# Substitutions in a minibinder against a bacterial N-acetyltransferase domain

A histidine on a β-strand, able both to hydrogen-bond and to pack against other rings, marked this site on a bacterial N-acetyltransferase domain-containing protein. Around it lay proline-containing loops and several arginines. The binder was a 63-residue miniprotein. All structures were modelled, and every statement about binding is a prediction drawn from those models rather than a measurement.

Target sequence: MLWPERLVNAPPPVDLAAGYELCVFQDSDLPGYLALMESAGFIGWTPEKFMQNSGGALPDGIFVIKHVASGAVVATAMANHRAQPLHRFGGELGWVGASPAHQGKGLGRAVCSNVVRCLLERHYRRIYLQTDDWRLAAVKTYLGMGFVPFLHAEDMPERWRAVCAQLKWPFTPDVWPQVVRKVEEQKPA

Starting binder sequence: MEEEKEYTFYMTFLDKKGYVAEEREVKIKEKNQDKAIKKAKKIEKEIKKKNGYSRSYLNYLKE

Predicted structure:
Amino acid sequence: MLWPERLVNAPPPVDLAAGYELCVFQDSDLPGYLALMESAGFIGWTPEKFMQNSGGALPDGIFVIKHVASGAVVATAMANHRAQPLHRFGGELGWVGASPAHQGKGLGRAVCSNVVRCLLERHYRRIYLQTDDWRLAAVKTYLGMGFVPFLHAEDMPERWRAVCAQLKWPFTPDVWPQVVRKVEEQKPA
Amino acid sequence: MEEEKEYTFYMTFLDKKGYVAEEREVKIKEKNQDKAIKKAKKIEKEIKKKNGYSRSYLNYLKE
Repeated sequence: MLWPERLVNAPPPVDLAAGYELCVFQDSDLPGYLALMESAGFIGWTPEKFMQNSGGALPDGIFVIKHVASGAVVATAMANHRAQPLHRFGGELGWVGASPAHQGKGLGRAVCSNVVRCLLERHYRRIYLQTDDWRLAAVKTYLGMGFVPFLHAEDMPERWRAVCAQLKWPFTPDVWPQVVRKVEEQKPA
Repeated sequence: MEEEKEYTFYMTFLDKKGYVAEEREVKIKEKNQDKAIKKAKKIEKEIKKKNGYSRSYLNYLKE
């Protein structure tokens, strides 16, 4: 999904529920961060895996939401530097995790909105995320924030038709960004 | 003669304030990706030093 060009000068608001605090990740947060990621379905994260997955993070670009009463880390997202052929000089909204025990409070939206603001403030022009079709709650959040589908392959219109039908979201592929050129045969040599 | 391939690298440089200051797409012809990466890392380091950038990123599609 892409952050649309029309919203480059309209950073998303960060609306945080009472009883929660949004912070920049500190090394002391790592045990709570790993516990959160496991609870959110990211199995097998060790400190070494965290170091690998955060290698592209911007300085102070890892954000956590803490539950004030318990001190628990309950949501996270990362502002990643991640360029690739489809996203030249791209900034990625990555490694999004939210505690199932704290759902329905807008925490995922708040931390993801903070990442988009971070990337925009740092002068990223290409802001994107990658997610799976089956992550419908997350996709609904990203659409509600202002992210739009990116039609980068021939099967994308039909996949987004199915997703939009399940979410009752308008299916408008003609206004979404796409790769309109003929499909080229490209594999790394 | 070994056939050379063209390898594409994306370089982004942050200024001392942590903002994107420069973006480069660099194409390198070499015999293999490992040699191309070595050249790309050298170019990245030279640009970072010459301009006093605080951080740089090198990205490419791994074979």

Each trial was built from, and compared with, the current lead, which was initially the starting design. Residues belong to the binder unless assigned to the target.

## Trial 1: Y19->D + E25->S

The Y19->D + E25->S variant was predicted to be the weaker binder and had no reliable pose. Loop residue Y19 had rested against target R122 and H123, while E25, on the second strand, had formed a salt bridge with target R88. Shortening either side chain could have been responsible.

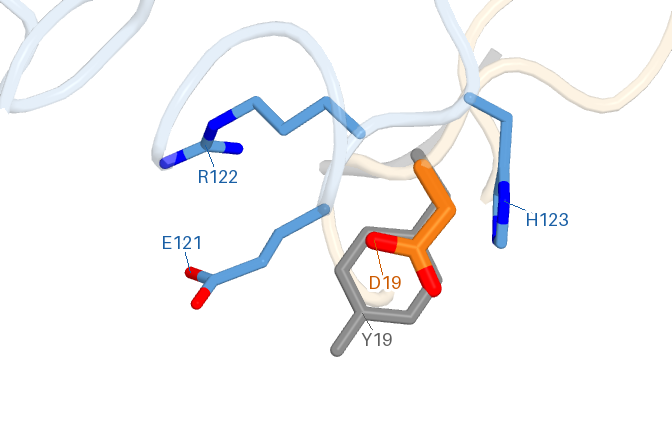
Y19->D beside target E121, R122 and H123, with the old side chain gray, the new one orange and target residues blue. Each close-up shows one of several predicted models, with close polar atoms joined by dashes; the text goes by what most predictions agree on, which may be fewer bonds.

## Trial 2: G18->A + E63->G

With G18->A + E63->G, the binder was expected to bind much as before. The backbone of G18 had hydrogen-bonded to target R122, whereas A18 lay against target P59. R55 likewise traded its bond to the backbone of target G55 for contact with that proline, and position 63 made no lasting contact. Gains and losses may have cancelled, and the lead was unchanged.

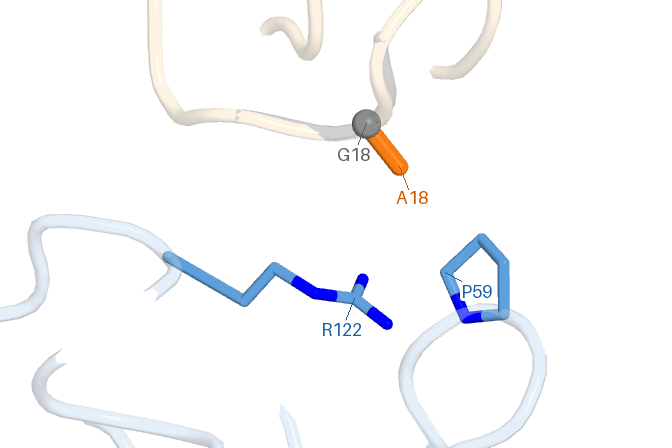
G18->A with target P59 and R122.

## Trial 3: E23->I + Y57->Q + K62->L

The E23->I + Y57->Q + K62->L change decreased predicted affinity and left the binding mode uncertain. On the third strand, Y57 had packed against target G56 and H81 and hydrogen-bonded to the backbone of target A57. Losing its ring was a plausible cause, although E23 had also touched target F89. K62 lay outside the interface.

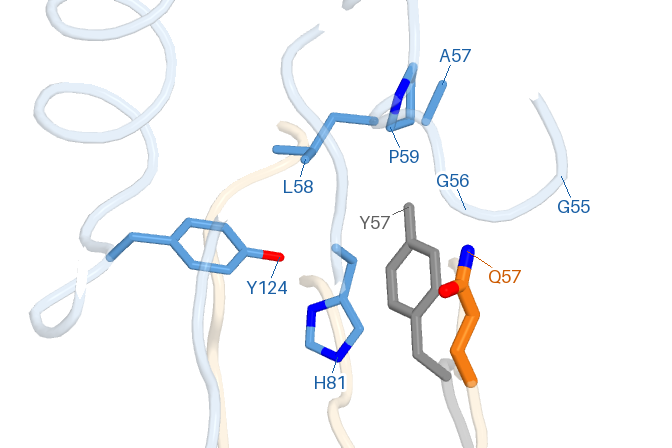
Y57->Q, overlaid on the earlier design's pose, near target G56, A57 and H81.

## Trial 4: E25->D + N59->T

Once E25->D + N59->T was introduced, the design became a weaker predicted binder that could not be placed with confidence. N59, on the third strand, had hydrogen-bonded to target H81 and touched target A83. Branched threonine may not have reached the histidine, or the shorter D25 may have fallen short of target R88.

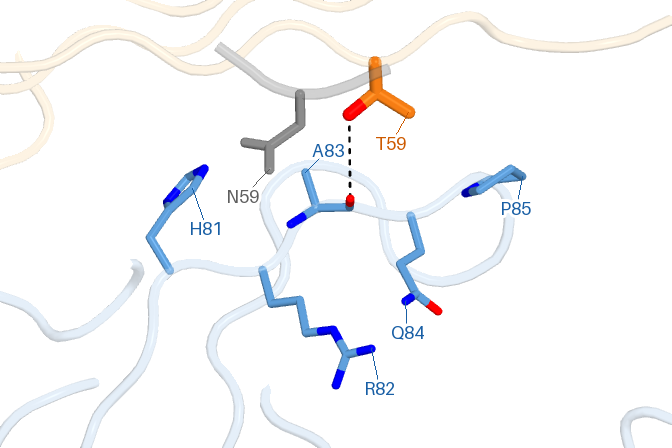
N59->T with target H81 and A83.

## Trial 5: Y10->K + E25->I

The Y10->K + E25->I variant was modelled as weaker than the lead, with no dependable pose. From the first strand, Y10 had covered target Q84, P85, R88 and F89. Lysine offered no ring and brought positive charge toward that arginine just as the acid at position 25 was removed, a combination that probably suited this loop poorly.

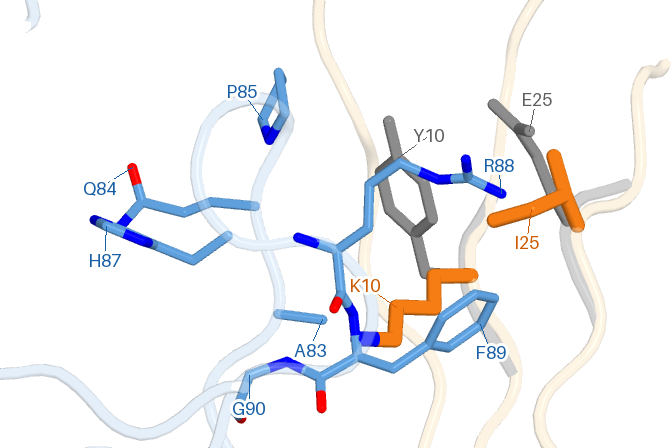
Y10->K + E25->I, overlaid on the earlier design's pose, near target Q84, P85, R88 and F89.

## Trial 6: L14->A + Y57->L + E63->D

With L14->A + Y57->L + E63->D, the binder was expected to bind less avidly, and its placement was unresolved. Alanine trimmed the side chain that had met target P59, and leucine lacked the ring and hydroxyl of Y57. Either loss seemed more relevant than the change at the non-contacting C-terminus.

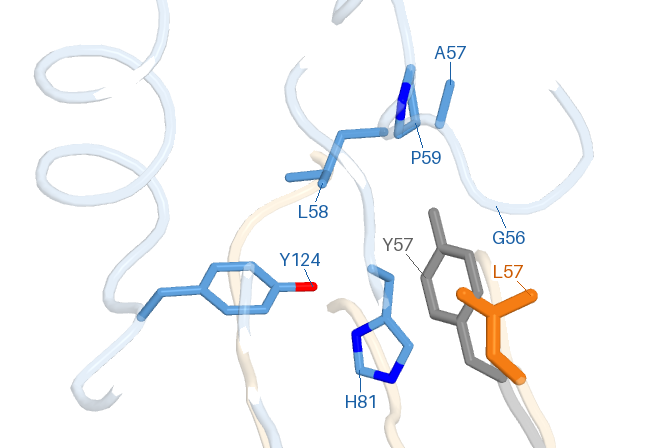
Y57->L, overlaid on the earlier design's pose, near target G56, A57 and H81.

## Trial 7: R55->Y + L61->F

The R55->Y + L61->F change greatly increased predicted affinity, and the variant became the current lead. Y55 packed against target P59, replacing the arginine's hydrogen bond to the backbone of target G55. L61 had made no stable contact, but F61 spread across target A83, Q84 and P85, while Y10 withdrew from that proline. Aromatic faces pair well with proline rings, so both substitutions may have contributed.

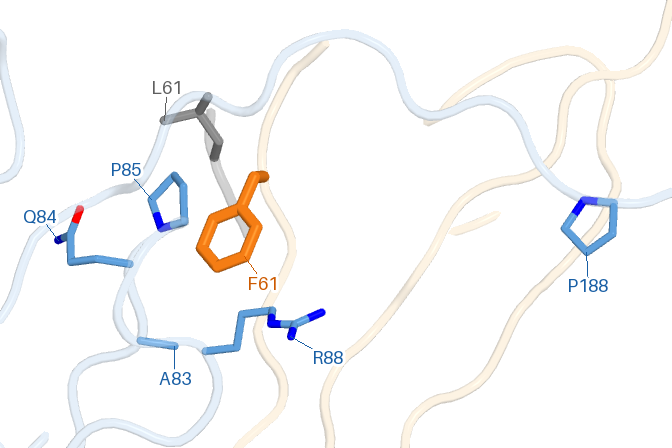
L61->F with target A83, Q84 and P85.

## Trial 8: L14->W + E23->R + Y57->S

Once L14->W + E23->R + Y57->S was introduced, predicted binding became far weaker and no clear pose remained. Serine was presumably too small to replace Y57 against target G56, L58 and H81. Tryptophan may also have crowded target P59, and the effect of R23 near target F89 could not be separated.

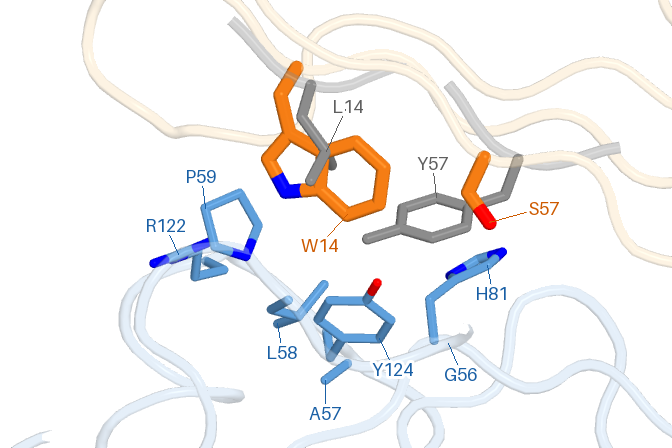
Y57->S + L14->W with target A57, L58, P59 and H81.

## Trial 9: L14->S + Y57->H

The L14->S + Y57->H variant was computed to be much the weaker binder and lacked a trustworthy pose. Histidine kept a ring at position 57, but probably could not match tyrosine's reach to the backbone of target A57. Serine simultaneously removed the nonpolar side chain beside target P59.

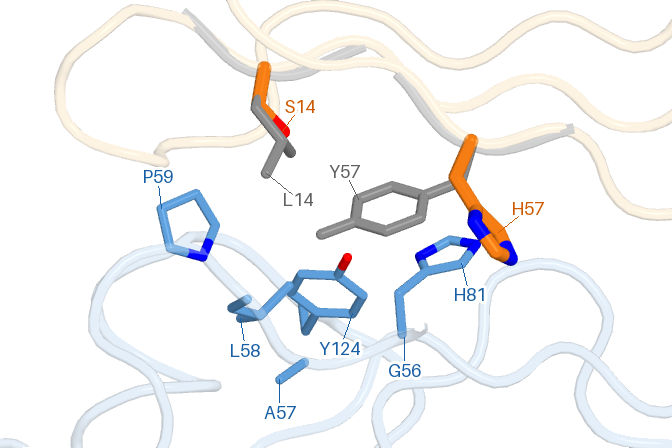
Y57->H + L14->S, overlaid on the earlier design's pose, near target A57, P59 and H81.

## Trial 10: K17->T + G18->D + F61->Y

With K17->T + G18->D + F61->Y, the binder was expected to bind far less avidly, and its position was uncertain. K17 had only grazed target R122, to which the G18 backbone was bonded. Aspartate may have strained this loop, or the added hydroxyl at position 61 may have fitted poorly against target A83, Q84 and P85.

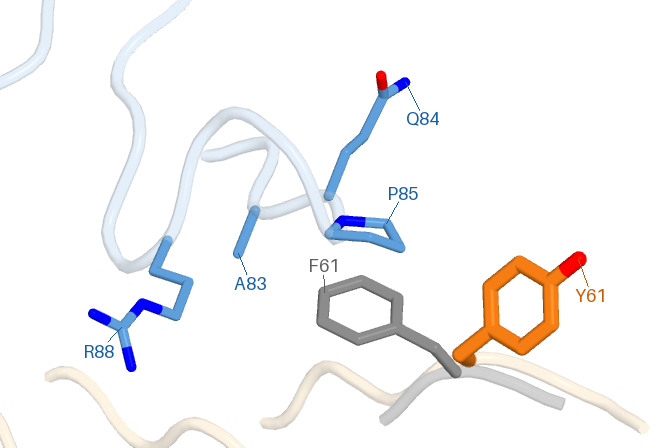
F61->Y with target A83, Q84 and P85.

## Trial 11: G18->A + D34->E + N59->D

The G18->A + D34->E + N59->D change increased predicted affinity and was carried forward. D59 kept the asparagine's contacts with target H81 and A83, and its carboxylate may have been the stronger hydrogen-bond acceptor. A18 again exchanged a bond to target R122 for packing on target P59, while L14 lost contact with that proline and Y57 with target G56. Helix position 34 stayed clear of the interface. No single substitution could be credited.

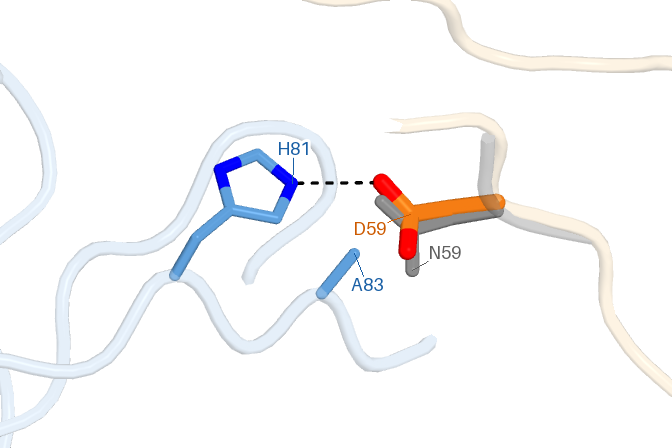
N59->D with target H81 and A83.

## Trial 12: Y19->R + E23->R

Once Y19->R + E23->R was introduced, the design became a tighter predicted binder and the current lead. R19 packed against target R122 and H123, as tyrosine had. R23 still touched target F89, but also hydrogen-bonded to the backbone of target H123 and lay against target R125, despite their like charges. The added contacts did not establish which arginine mattered.

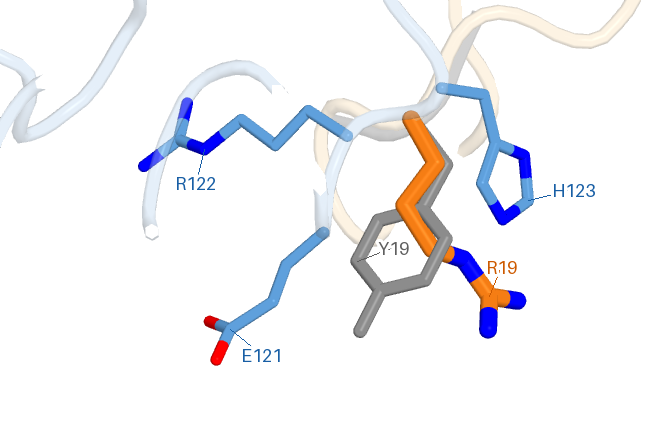
Y19->R with target E121, R122 and H123.

## Trial 13: R23->E + F61->L

The R23->E + F61->L variant was predicted to be the weaker binder. Of their former target partners, position 23 kept only F89 and position 61 only P85. V20 also lost its backbone bond to target H123. Renewed bonds from E25 to target R88 and from Y57 to target A57 apparently did not compensate.

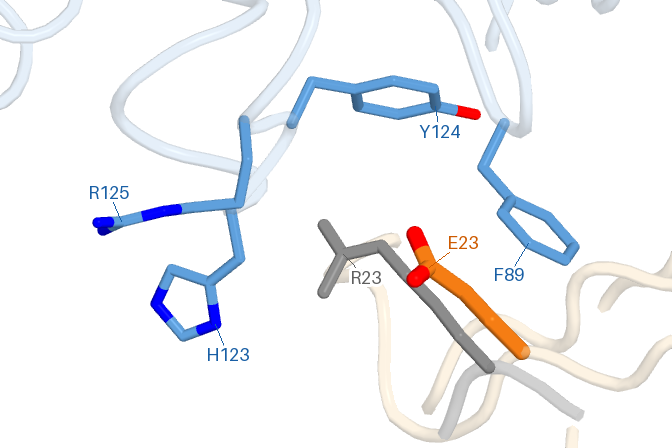
R23->E with target F89, H123 and R125.

## Trial 14: R19->Q + F61->L + K62->V

With R19->Q + F61->L + K62->V, the binder was expected to bind much less avidly. Leucine again reached only target P85, suggesting that the broader ring was valuable. Q19 still met target R122 and H123, and V62 made no persistent contact, so the contacts did not fully explain the size of the drop.

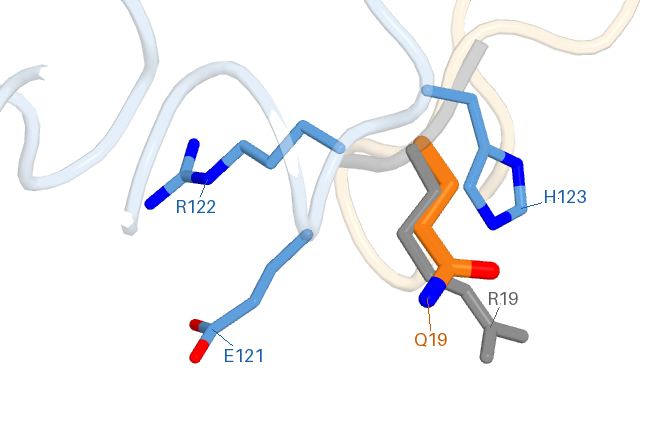
R19->Q with target E121, R122 and H123.

## Trial 15: R23->E + Q33->Y

The R23->E + Q33->Y change did not appreciably alter predicted affinity, and the lead was retained. Position 23 again lost target H123 and R125, and V20 its bond to that histidine, while Y33 stayed outside the interface. Those contacts thus appeared dispensable, pointing to F61->L as the likelier cause of the decline in trial 13.

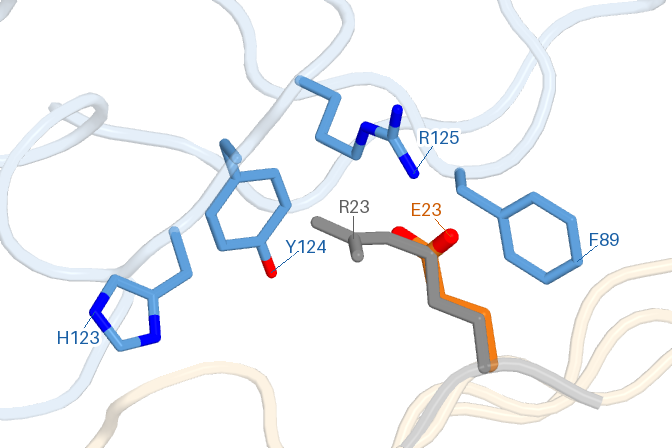
R23->E with target F89, H123 and R125.

## Trial 16: R19->M + R23->K

Once R19->M + R23->K was introduced, predicted binding weakened. K23 touched only target F89, M19 preserved the packing on target R122 and H123, and Y57 regained its bond to target A57. Since position 23 had tolerated glutamate, the loss of R19 was the more probable cause. Its charge may have complemented nearby target E121, although no such salt bridge was modelled.

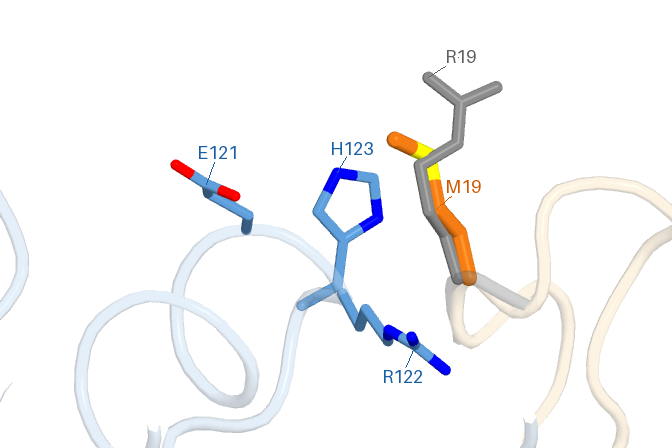
R19->M with target E121, R122 and H123.

## Trial 17: R23->S + R24->M + E25->Q

The R23->S + R24->M + E25->Q variant was predicted to be neither stronger nor weaker, and was not adopted. S23 kept only the contact with target F89, which positions 24 and 25 merely brushed before and after. This stretch of strand evidently tolerated varied side chains in this lead.

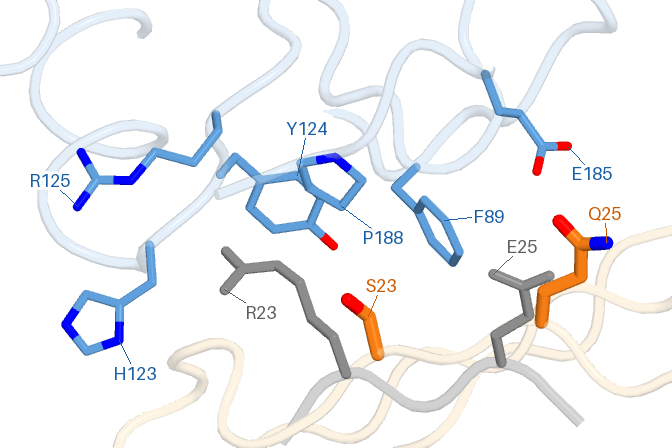
R23->S + E25->Q with target F89, H123 and R125.

## What the predictions favored

The best design came from trial 12 and carried G18->A + Y19->R + E23->R + D34->E + R55->Y + N59->D + L61->F. It had a confidently modelled interface and was predicted to bind far better than the starting design.

Final binder sequence: MEEEKEYTFYMTFLDKKARVAERREVKIKEKNQEKAIKKAKKIEKEIKKKNGYSYSYLDYFKE

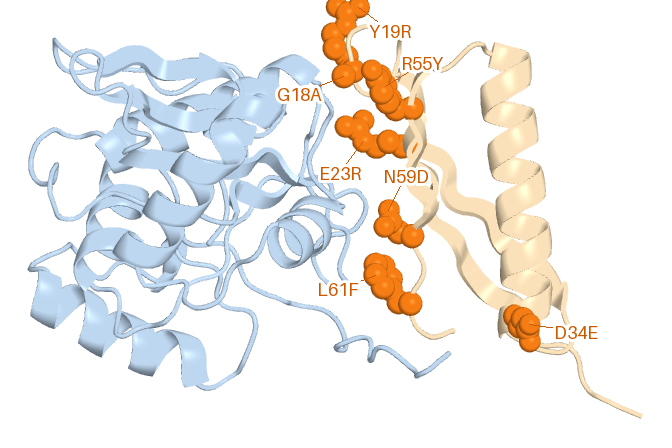
The final complex, with the target pale blue, the binder pale orange and side chains that differ from the start as orange spheres.

The predictions favored a row of aromatic side chains along the third strand and the loop beyond it: Y55 on target P59, Y57 on target L58 and H81, and F61 across target A83, Q84 and P85. Among them, a short hydrogen-bonding residue, aspartate in the best design, suited position 59 opposite target H81, which T12 also touched. Y10 covered target R88 and F89.

At target R122 and H123, the models favored arginine at position 19, alongside a small A18 and backbone hydrogen bonds from V20. Positions 23 to 25 were permissive in the final design, although early variants that altered E25 all fared worse.

The changes to avoid, by these predictions, were replacing Y57 or F61, putting lysine at position 10 or threonine at 59, and putting aspartate, glutamine or methionine at 19. Each was tried only alongside other substitutions, so these preferences remained inferences.